# Swapping side chains on a minibinder for a DUF1905 protein

The target, a DUF1905 domain-containing protein from unclassified Candidatus Cloacimonadota: MKKEKDYSSFPNRISLDVDLLHAPEYPGSAFMVFDFDPEKIFGTKARVPVVITIDGIKFKRYIARYAGELMMVFNAELREKTGYKAGDRVHMLIERDFEPRVVELPEDVETALNEAGVMEVWKSWSYSHQNEDMAWINEAKKPETRAKRIAKLVEVLSTKGK

The starting binder, 89 residues long: MSRPQRAFQRILDKLARVLEEPEEFEGVDPGDVADVLRRAAGARDPAGFIRDLLEDLAEEAAEVAAEEGVDDPVDVIPEVAARRFLRRQ

Folding the sequences together gives this model.
Amino acid sequence: MKKEKDYSSFPNRISLDVDLLHAPEYPGSAFMVFDFDPEKIFGTKARVPVVITIDGIKFKRYIARYAGELMMVFNAELREKTGYKAGDRVHMLIERDFEPRVVELPEDVETALNEAGVMEVWKSWSYSHQNEDMAWINEAKKPETRAKRIAKLVEVLSTKGK
Amino acid sequence: MSRPQRAFQRILDKLARVLEEPEEFEGVDPGDVADVLRRAAGARDPAGFIRDLLEDLAEEAAEVAAEEGVDDPVDVIPEVAARRFLRRQ
């Protein structure tokens, strides 16, 4: 009834060395392509929520299969915080992330969503989508700008809930 | 074989289809996509702007695809782009 997949029989972690690949048309970009079997390590065939550790620094990421290739973007944050770039070989630990990824709602947003009757629509959105809209709302510097952004979120949720 | 280049190119191709075939992508305003591309052209570092955008879209697409059970993250790019570009106010 409620039993989710049991991951306890898988290692759920792998330590490896991987080359940072270069996309010449996009200067400064970096990617990792992995050749381990995610089904054997993590119990999933394609998409794995992970915590990666490089030089003692942890990052939350997803490893996904693009056109059959298991890979991850090594984005600007990773490049800046680790100092690695395309052409480097990186030692890293990859662990499956079992922590629920939940967006915390501030009281004013929570109240607005409940008063508009759109909370269930909000809960149906992905964590990534929820997180981006909350970041957008929270970066408003003036209260009136924040209020306008909350009203806009409610408007969007009201039209998509139909 | 440039696998990283292929991933970025596929994301760009999907965005181009939004501009060329907007009726195929419900909920995505092609004007929003065009506006982002104009901002890139006017940026101090247009190539860096585009690289950062593509990296962000790829990462968000991987997360959304995982949450929705979609096998190829490129298939959710129009949804991810629509969400991201709506915040341009």
């Amino acid at each position: 009834m409620k039993k989710e997949k049991d991951y306890s029989s898988f290692p759920n972690r792998i330590s490896l060395d991987v080359d940072l690949l270069h996309a010449p048309e996009y200067p400064g970009s970096a990617f990792m392509v992995f050749d381990f079997d995610p089904e054997k390590i993590f119990g999933t065939k394609a998409r794995v929520p992970v915590v990666i550790t490089i030089d003692g620094i942890k990052f939350k990421r997803y490893i996904a299969r693009y056109a059959g290739e298991l890979m991850m973007v090594f984005n600007a944050e990773l490049r800046e915080k680790t100092g690695y770039k395309a052409g480097d070989r990186v030692h890293m630990l990859i662990e499956r992330d079992f922590e629920p990824r939940v967006v915390e709602l501030p009281e004013d947003v929570e109240t607005a969503l409940n008063e508009a009757g759109v909370m269930e629509v909000w809960k149906s959105w992905s964590y990534s989508h929820q997180n981006e809209d909350m970041a957008w709302i929270n970066e408003a510097k003036k209260p009136e700008t924040r209020a306008k952004r909350i009203a806009k979120l409610v408007e969007v949720l009201s039209t998509k809930g139909k | 074989m440039s696998r990283p280049q292929r991933a970025f190119q596929r994301i760009l191709d999907k965005l181009a289809r939004v501009l060329e075939e907007p009726e195929e992508f419900e909920g995505v305003d092609p004007g929003d996509v065009a506006d982002v591309l104009r901002r890139a052209a006017g940026a101090r570092d247009p190539a860096g702007f585009i690289r950062d955008l593509l990296e962000d879209l790829a990462e968000e697409a991987a997360e959304v695809a995982a949450e929705e059970g979609v096998d190829d993250p490129v298939d959710v790019i129009p949804e991810v782009a629509a969400r991201r570009f709506l915040r341009r106010q």

The target site combines a strand surface bearing Phe31, Tyr66 and Val73, the positive side chains Arg47, Arg61 and Arg79, and a helical stretch around Ser128 and Glu132. All structures and binding effects here are model predictions, so experiments might show otherwise.

Each variant is compared with the parent sequence, the best design so far. Swaps are always in the binder, and three-letter names denote target residues unless marked otherwise.

## 1. Positions 55 and 70

Glutamate 55 to phenylalanine changes a helix 3 residue salt-bridged to Arg79. Valine 70 to serine changes a loop residue whose backbone hydrogen-bonds to Arg47. Does this variant lose affinity?

Prediction: Yes, heavily, and no reliable pose emerges. A ring cannot replace the charge pair, which may explain the loss.

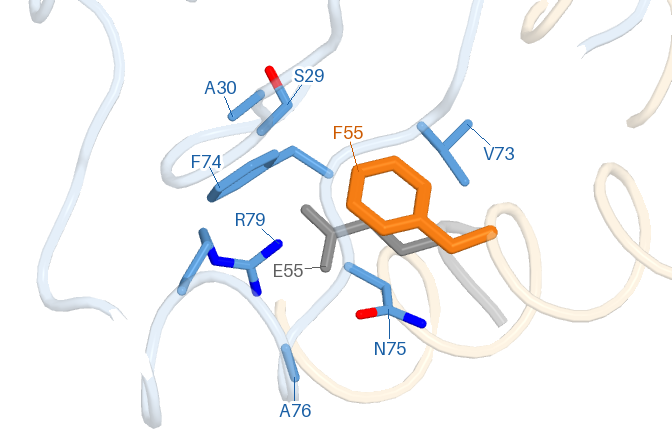
Glutamate 55 to phenylalanine near Val73 and Arg79, with the old side chain gray, the new orange and target residues blue. These views use one predicted model apiece and draw its polar contacts as dashes; the text goes by what most predictions agree on, which may be fewer bonds.

## 2. Positions 51 and 83

Arginine 51 to serine alters a helix 3 residue lying against Gly28 and Ser29, close to the like-charged Arg79. Arginine 83 to threonine alters helix 4's contact with His129. Is the association less stable?

Prediction: Yes, and the binder's placement becomes uncertain. Shorter side chains may sacrifice useful packing.

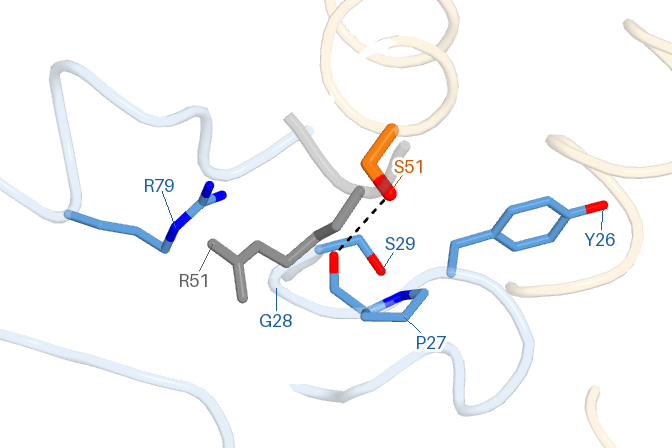
Arginine 51 to serine beside Gly28, Ser29 and Arg79.

## 3. Positions 5, 67 and 70

The swaps are glutamine 5 to arginine, glutamate 67 to glutamine and valine 70 to leucine. The originals hydrogen-bond to Glu25, touch Ser126 and bond to Arg47, respectively. Does binding weaken or strengthen?

Prediction: Neither; it holds about steady. The arginine forms a salt bridge with Glu25, while the glutamine only grazes Ser126. Leucine keeps the Arg47 bond, which uses the backbone.

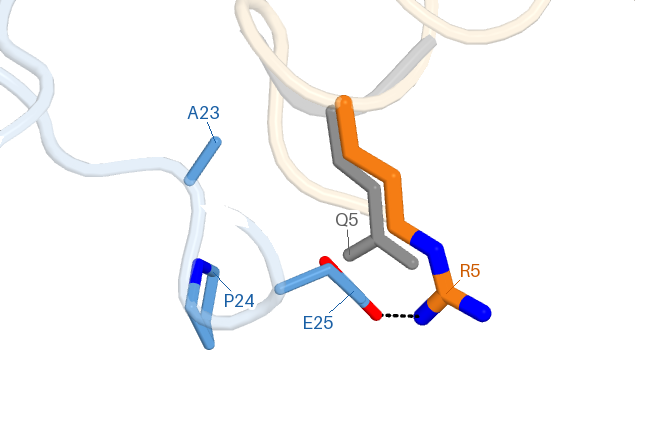
Glutamine 5 to arginine near Ala23 and Glu25.

## 4. Positions 62, 66 and 70

Alanine 62 to aspartate and alanine 66 to glutamate come with valine 70 to alanine. In helix 3, the first alanine brushes Tyr62, Ala64 and Tyr66, and the second rests on Arg47 and Tyr62. What is the verdict?

Prediction: Detrimental, with no dependable pose. Aspartate may sit poorly against the aromatic surface, though no swap is tested alone.

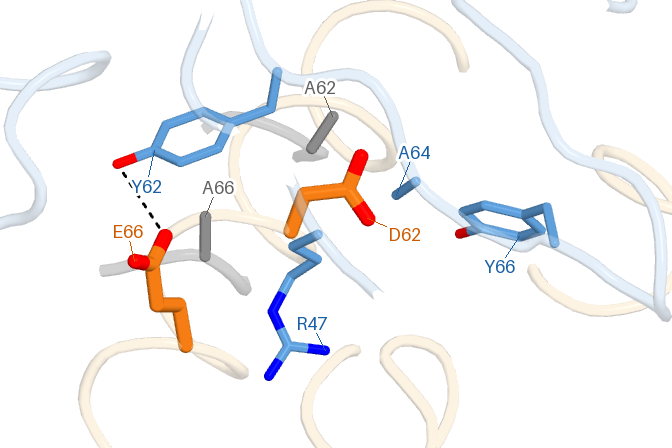
Alanine 62 to aspartate and alanine 66 to glutamate near Arg47, Tyr62 and Tyr66.

## 5. Positions 51, 62 and 87

Arginine 51 to threonine and alanine 62 to tyrosine revisit the contacts near Ser29 and Tyr66. Arginine 87 to isoleucine replaces a tail residue that pairs with Glu132 and leans on Trp136. Is affinity gained or lost?

Prediction: Much is lost, and the complex is poorly defined. Crowding at 62 and the missing salt bridge are both plausible causes.

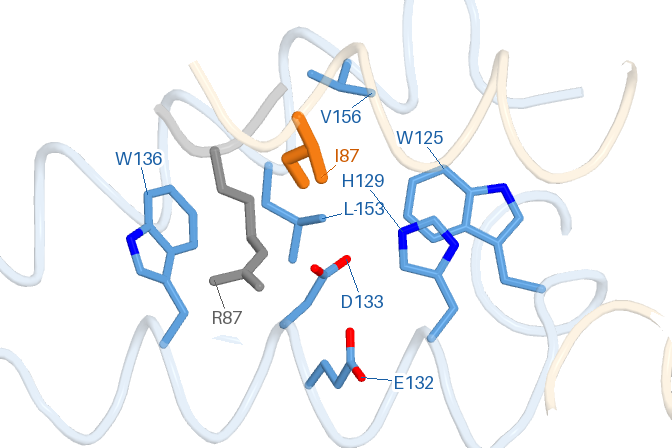
Arginine 87 to isoleucine near Glu132 and Trp136.

## 6. Positions 66 and 67

Alanine 66 to glutamate joins glutamate 67 to methionine, at helix 3 positions touching Arg47 and Tyr62, and Ser126, respectively. How does recognition change?

Prediction: It improves, and this becomes the parent sequence. The new glutamate keeps alanine's packing and adds a salt bridge to Arg47, the likeliest source of the gain. Methionine still touches Ser126, and binder Asp72 now bonds to the Ala67 backbone. Variant 4 shared this glutamate, so its other swaps probably caused its loss.

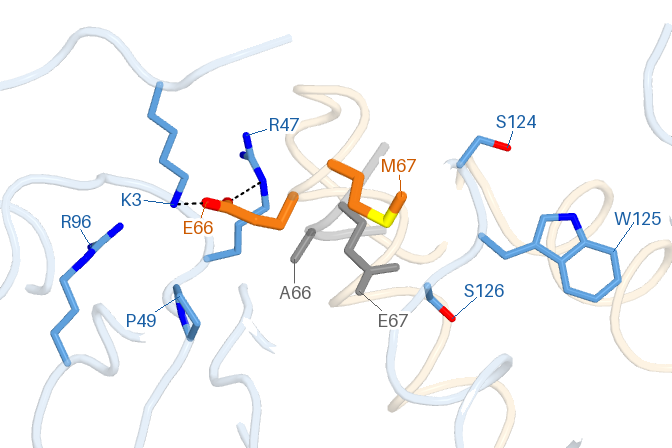
Alanine 66 to glutamate and glutamate 67 to methionine near Arg47 and Ser126.

## 7. Positions 51, 66 and 86

The swaps are arginine 51 to methionine beside Gly28, glutamate 66 to lysine at the Arg47 salt bridge, and leucine 86 to valine against Lys160. Does this variant lose affinity?

Prediction: Yes, sharply, leaving no trustworthy pose. Lysine probably turns attraction to Arg47 into repulsion.

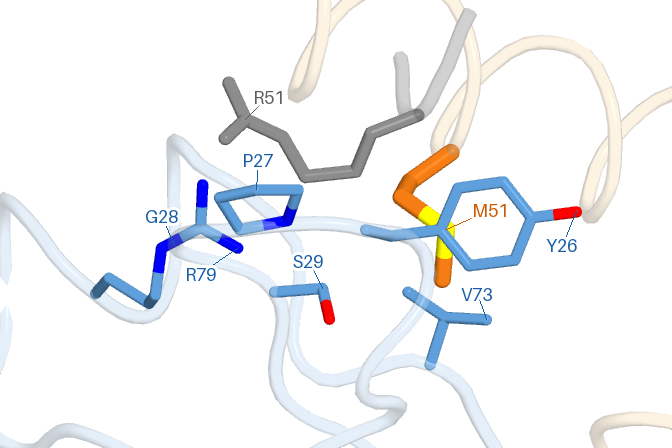
Arginine 51 to methionine near Gly28, Ser29 and Arg79.

## 8. Positions 59, 63 and 89

Glutamate 59 to lysine changes Arg61's salt-bridge partner. Glutamate 63 to methionine changes a residue hydrogen-bonded to Tyr127 and Ser128, and glutamine 89 to leucine one that skims Lys152. Is the association less stable?

Prediction: Yes, far less, with no settled arrangement. Lysine likely repels Arg61, and methionine cannot reproduce the carboxylate's bonds.

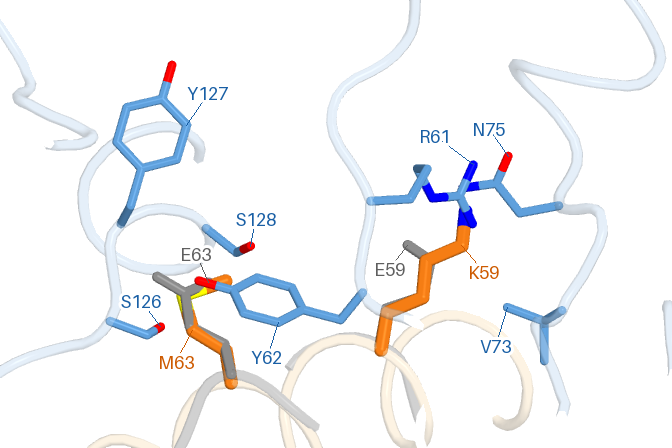
Glutamate 63 to methionine and glutamate 59 to lysine near Arg61 and Ser128, laid onto the earlier pose.

## 9. Positions 55 and 67

Glutamate 55 to glutamine neutralizes the partner of Arg79, while methionine 67 to tyrosine enlarges the residue against Ser126. Does binding weaken or strengthen?

Prediction: It weakens greatly, and the pose is unreliable. Glutamine keeps glutamate's shape, suggesting that charge matters here, although tyrosine could be responsible.

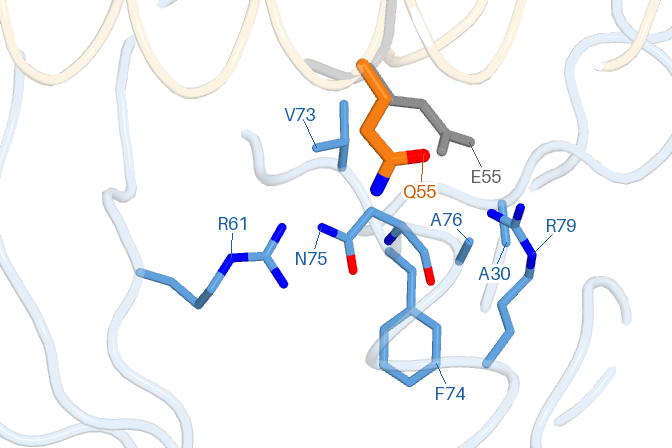
Glutamate 55 to glutamine near Asn75 and Arg79, laid onto the earlier pose.

## 10. Positions 73 and 88

Proline 73 to aspartate alters a helix 4 residue nestled against Ala64 and Tyr66. Arginine 88 to histidine alters a tail residue touching Trp136 and Glu132's backbone. What is the verdict?

Prediction: Strongly detrimental, without a clear pose. Trading a rigid nonpolar ring for a charge may spoil the fit on Tyr66.

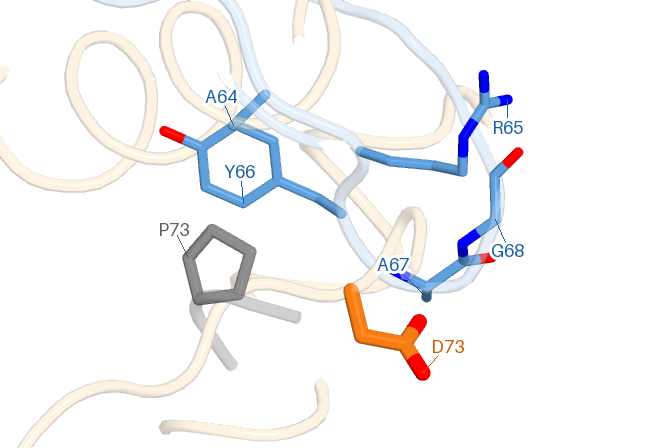
Proline 73 to aspartate near Ala64 and Tyr66, laid onto the earlier pose.

## 11. Positions 64, 71 and 82

Aspartate 71 to phenylalanine replaces a loop residue paired with Arg47. Valine 64 to leucine and alanine 82 to tryptophan enlarge residues that only brush Ser126 and Lys160, respectively. Is affinity gained or lost?

Prediction: A great deal is lost, and docking is uncertain. The missing charge pair or the added bulk could be responsible.

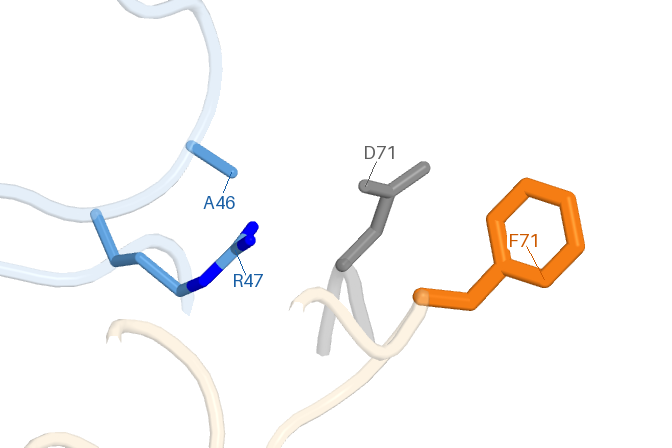
Aspartate 71 to phenylalanine near Ala46 and Arg47, laid onto the earlier pose.

## 12. Positions 55, 66 and 87

Glutamate 55 to lysine and glutamate 66 to lysine reverse the charges facing Arg79 and Arg47. Arginine 87 to lysine keeps the charge facing Glu132 and Asp133. How does recognition change?

Prediction: It worsens severely, with no credible pose. Repulsion from the target's arginines is the natural inference.

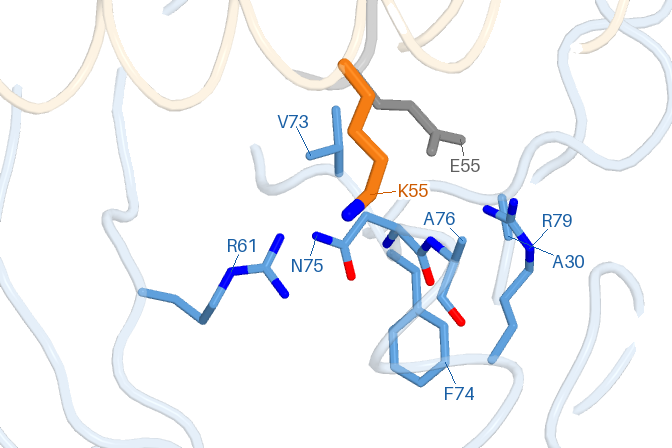
Glutamate 55 to lysine near Arg61 and Arg79, laid onto the earlier pose.

## 13. Positions 51, 67 and 74

Arginine 51 to leucine changes the residue against Gly28 and Ser29, near Arg79. Methionine 67 to glutamate restores the original beside Ser126, and valine 74 to glutamate changes a marginal Tyr66 contact. Does this variant lose affinity?

Prediction: No, it gains substantially and becomes the parent sequence. Leucine keeps the Gly28 and Ser29 packing without a positive charge near Arg79, while neither glutamate engages the target much. Helix 1 also rearranges its contacts, gaining Pro24.

Leucine may therefore be the main contributor, but removing the charge guarantees nothing: serine, threonine and methionine all appear here in losing variants, alongside other swaps.

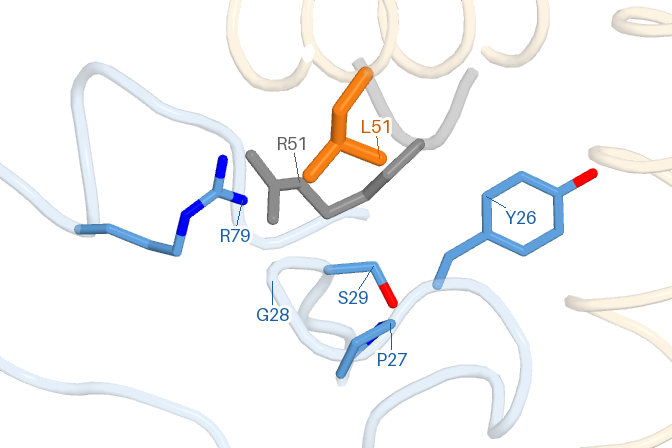
Arginine 51 to leucine beside Gly28, Ser29 and Arg79.

## 14. Positions 4, 12 and 51

In helix 1, proline 4 to tyrosine alters packing on Phe31, Val33 and Glu69, and leucine 12 to valine alters packing on Tyr26. Leucine 51 to histidine accompanies them, beside Gly28. Is the association less stable?

Prediction: Yes, much less, and its geometry is unclear. Reshaping these nonpolar side chains probably disrupts a close fit.

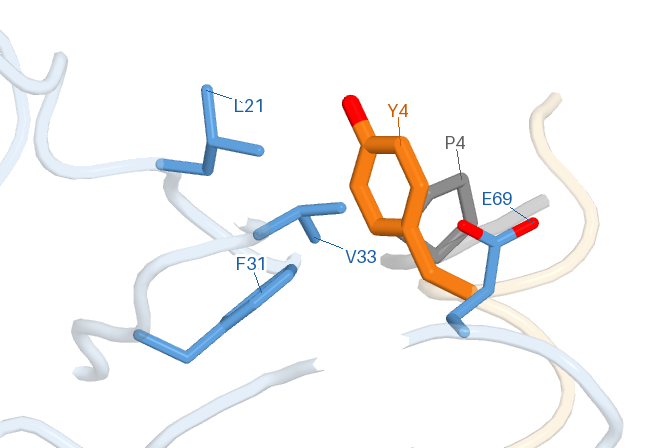
Proline 4 to tyrosine near Phe31, Val33 and Glu69.

## 15. Positions 39, 62 and 73

Arginine 39 to methionine replaces helix 2's partner for Glu139. Alanine 62 to histidine and proline 73 to asparagine change residues resting on Tyr66. Does binding weaken or strengthen?

Prediction: It weakens markedly, with no convincing pose. As earlier variants hint, the Tyr66 surface may prefer compact nonpolar neighbours, though a salt bridge also goes.

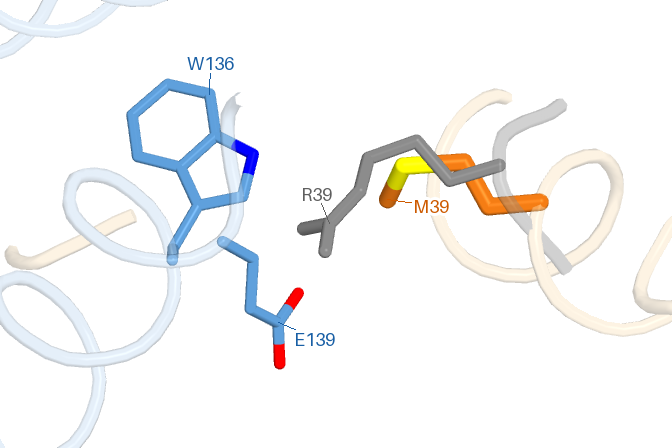
Arginine 39 to methionine near Trp136 and Glu139, laid onto the earlier pose.

## 16. Positions 56 and 84

Aspartate 56 to phenylalanine removes a like charge near Glu132, while arginine 84 to leucine removes a salt bridge to it. What is the verdict?

Prediction: Highly detrimental, with placement in doubt. Any relief from repulsion seems outweighed by leaving Glu132 among greasy side chains.

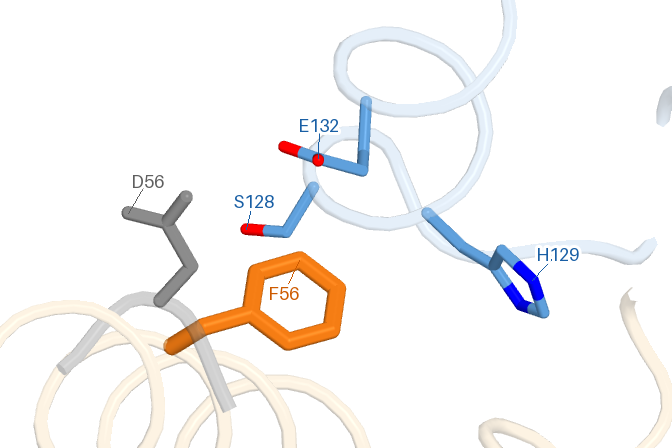
Aspartate 56 to phenylalanine near His129 and Glu132.

## 17. Positions 63, 72 and 83

The swaps are glutamate 63 to tyrosine, aspartate 72 to leucine and arginine 83 to glutamate. The originals bond to Tyr127 and Ser128, bond to Ala67's backbone, and graze His129 and Lys160, respectively. Is affinity gained or lost?

Prediction: It falls steeply, and no firm pose remains. Backbone-binding carboxylates are probably hard to replace with larger uncharged groups.

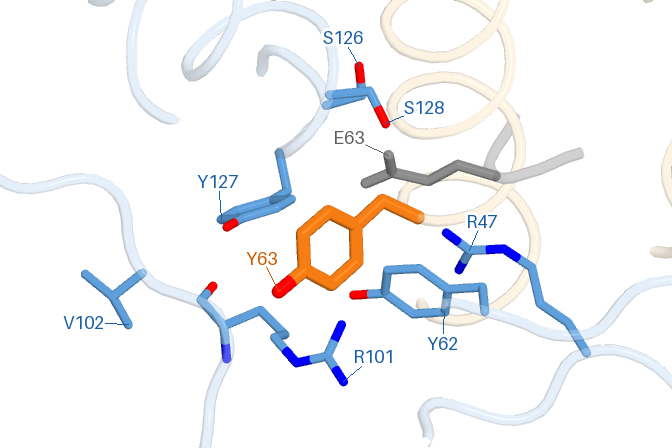
Glutamate 63 to tyrosine near Tyr127 and Ser128, laid onto the earlier pose.

## 18. Positions 16, 51 and 60

Alanine 16 to valine enlarges a faint Tyr26 contact, and leucine 51 to valine shortens the residue on Gly28 and Ser29. Glutamate 60 to aspartate shortens one bonded to Ser126. How does recognition change?

Prediction: It worsens considerably. The valine at 16 packs against Tyr26, but the one at 51 loses Gly28. Aspartate bonds to Ser128 instead and sits near the like-charged Glu132, while binder Pro4 loses Phe31. Side-chain reach appears to matter.

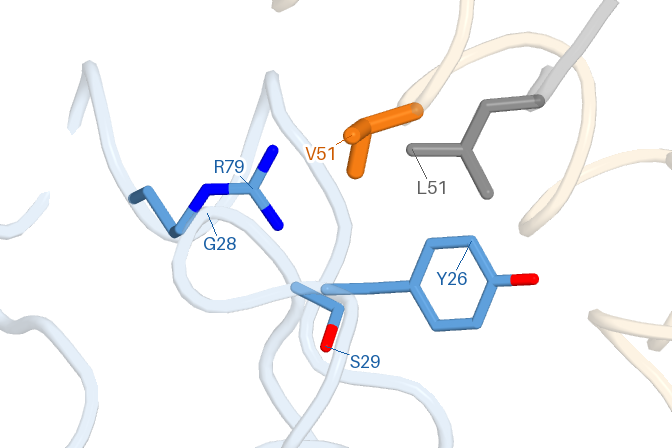
Leucine 51 to valine near Gly28 and Ser29.

## What this target wants

The best design is variant 13: MSRPQRAFQRILDKLARVLEEPEEFEGVDPGDVADVLRRAAGARDPAGFILDLLEDLAEEAAEVAEEEGVDDPEDVIPEVAARRFLRRQ

It differs from the start by arginine 51 to leucine, alanine 66 to glutamate and valine 74 to glutamate. Its interface is confidently modelled, and its predicted binding is far better.

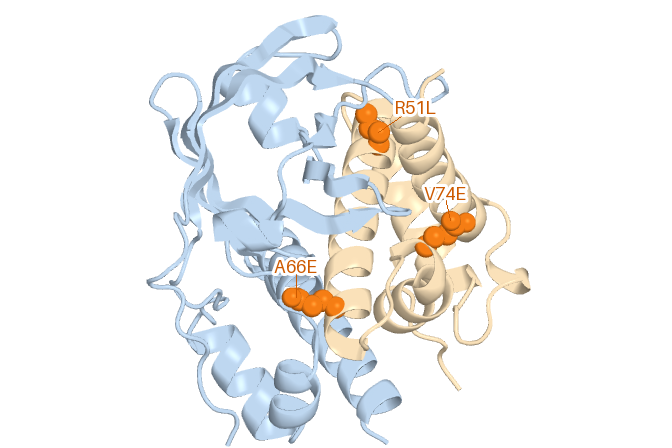
The final complex, with the target pale blue, the binder pale orange and side chains changed from the start as orange spheres.

Because the swaps come in groups, each position's role is inferred. The predictions favor glutamates along helix 3: at 55 for Arg79, 59 for Arg61, 66 for Arg47, and 60 and 63 for the stretch from Ser126 to Ser128. They also favor binder Asp72 against the Ala67 backbone, and binder Arg39 and Arg84 opposite Glu139 and Glu132.

The favored nonpolar contacts are closely sized: leucine at 51 on Gly28 and Ser29, proline at 4 on Phe31, leucine at 12 on Tyr26, and alanine at 62 and proline at 73 on Tyr66. Position 67 looks more forgiving. The predictions argue against positive charges facing the target's arginines, hydrophobic replacements for paired charges, and bulky or polar groups at 62 and 73.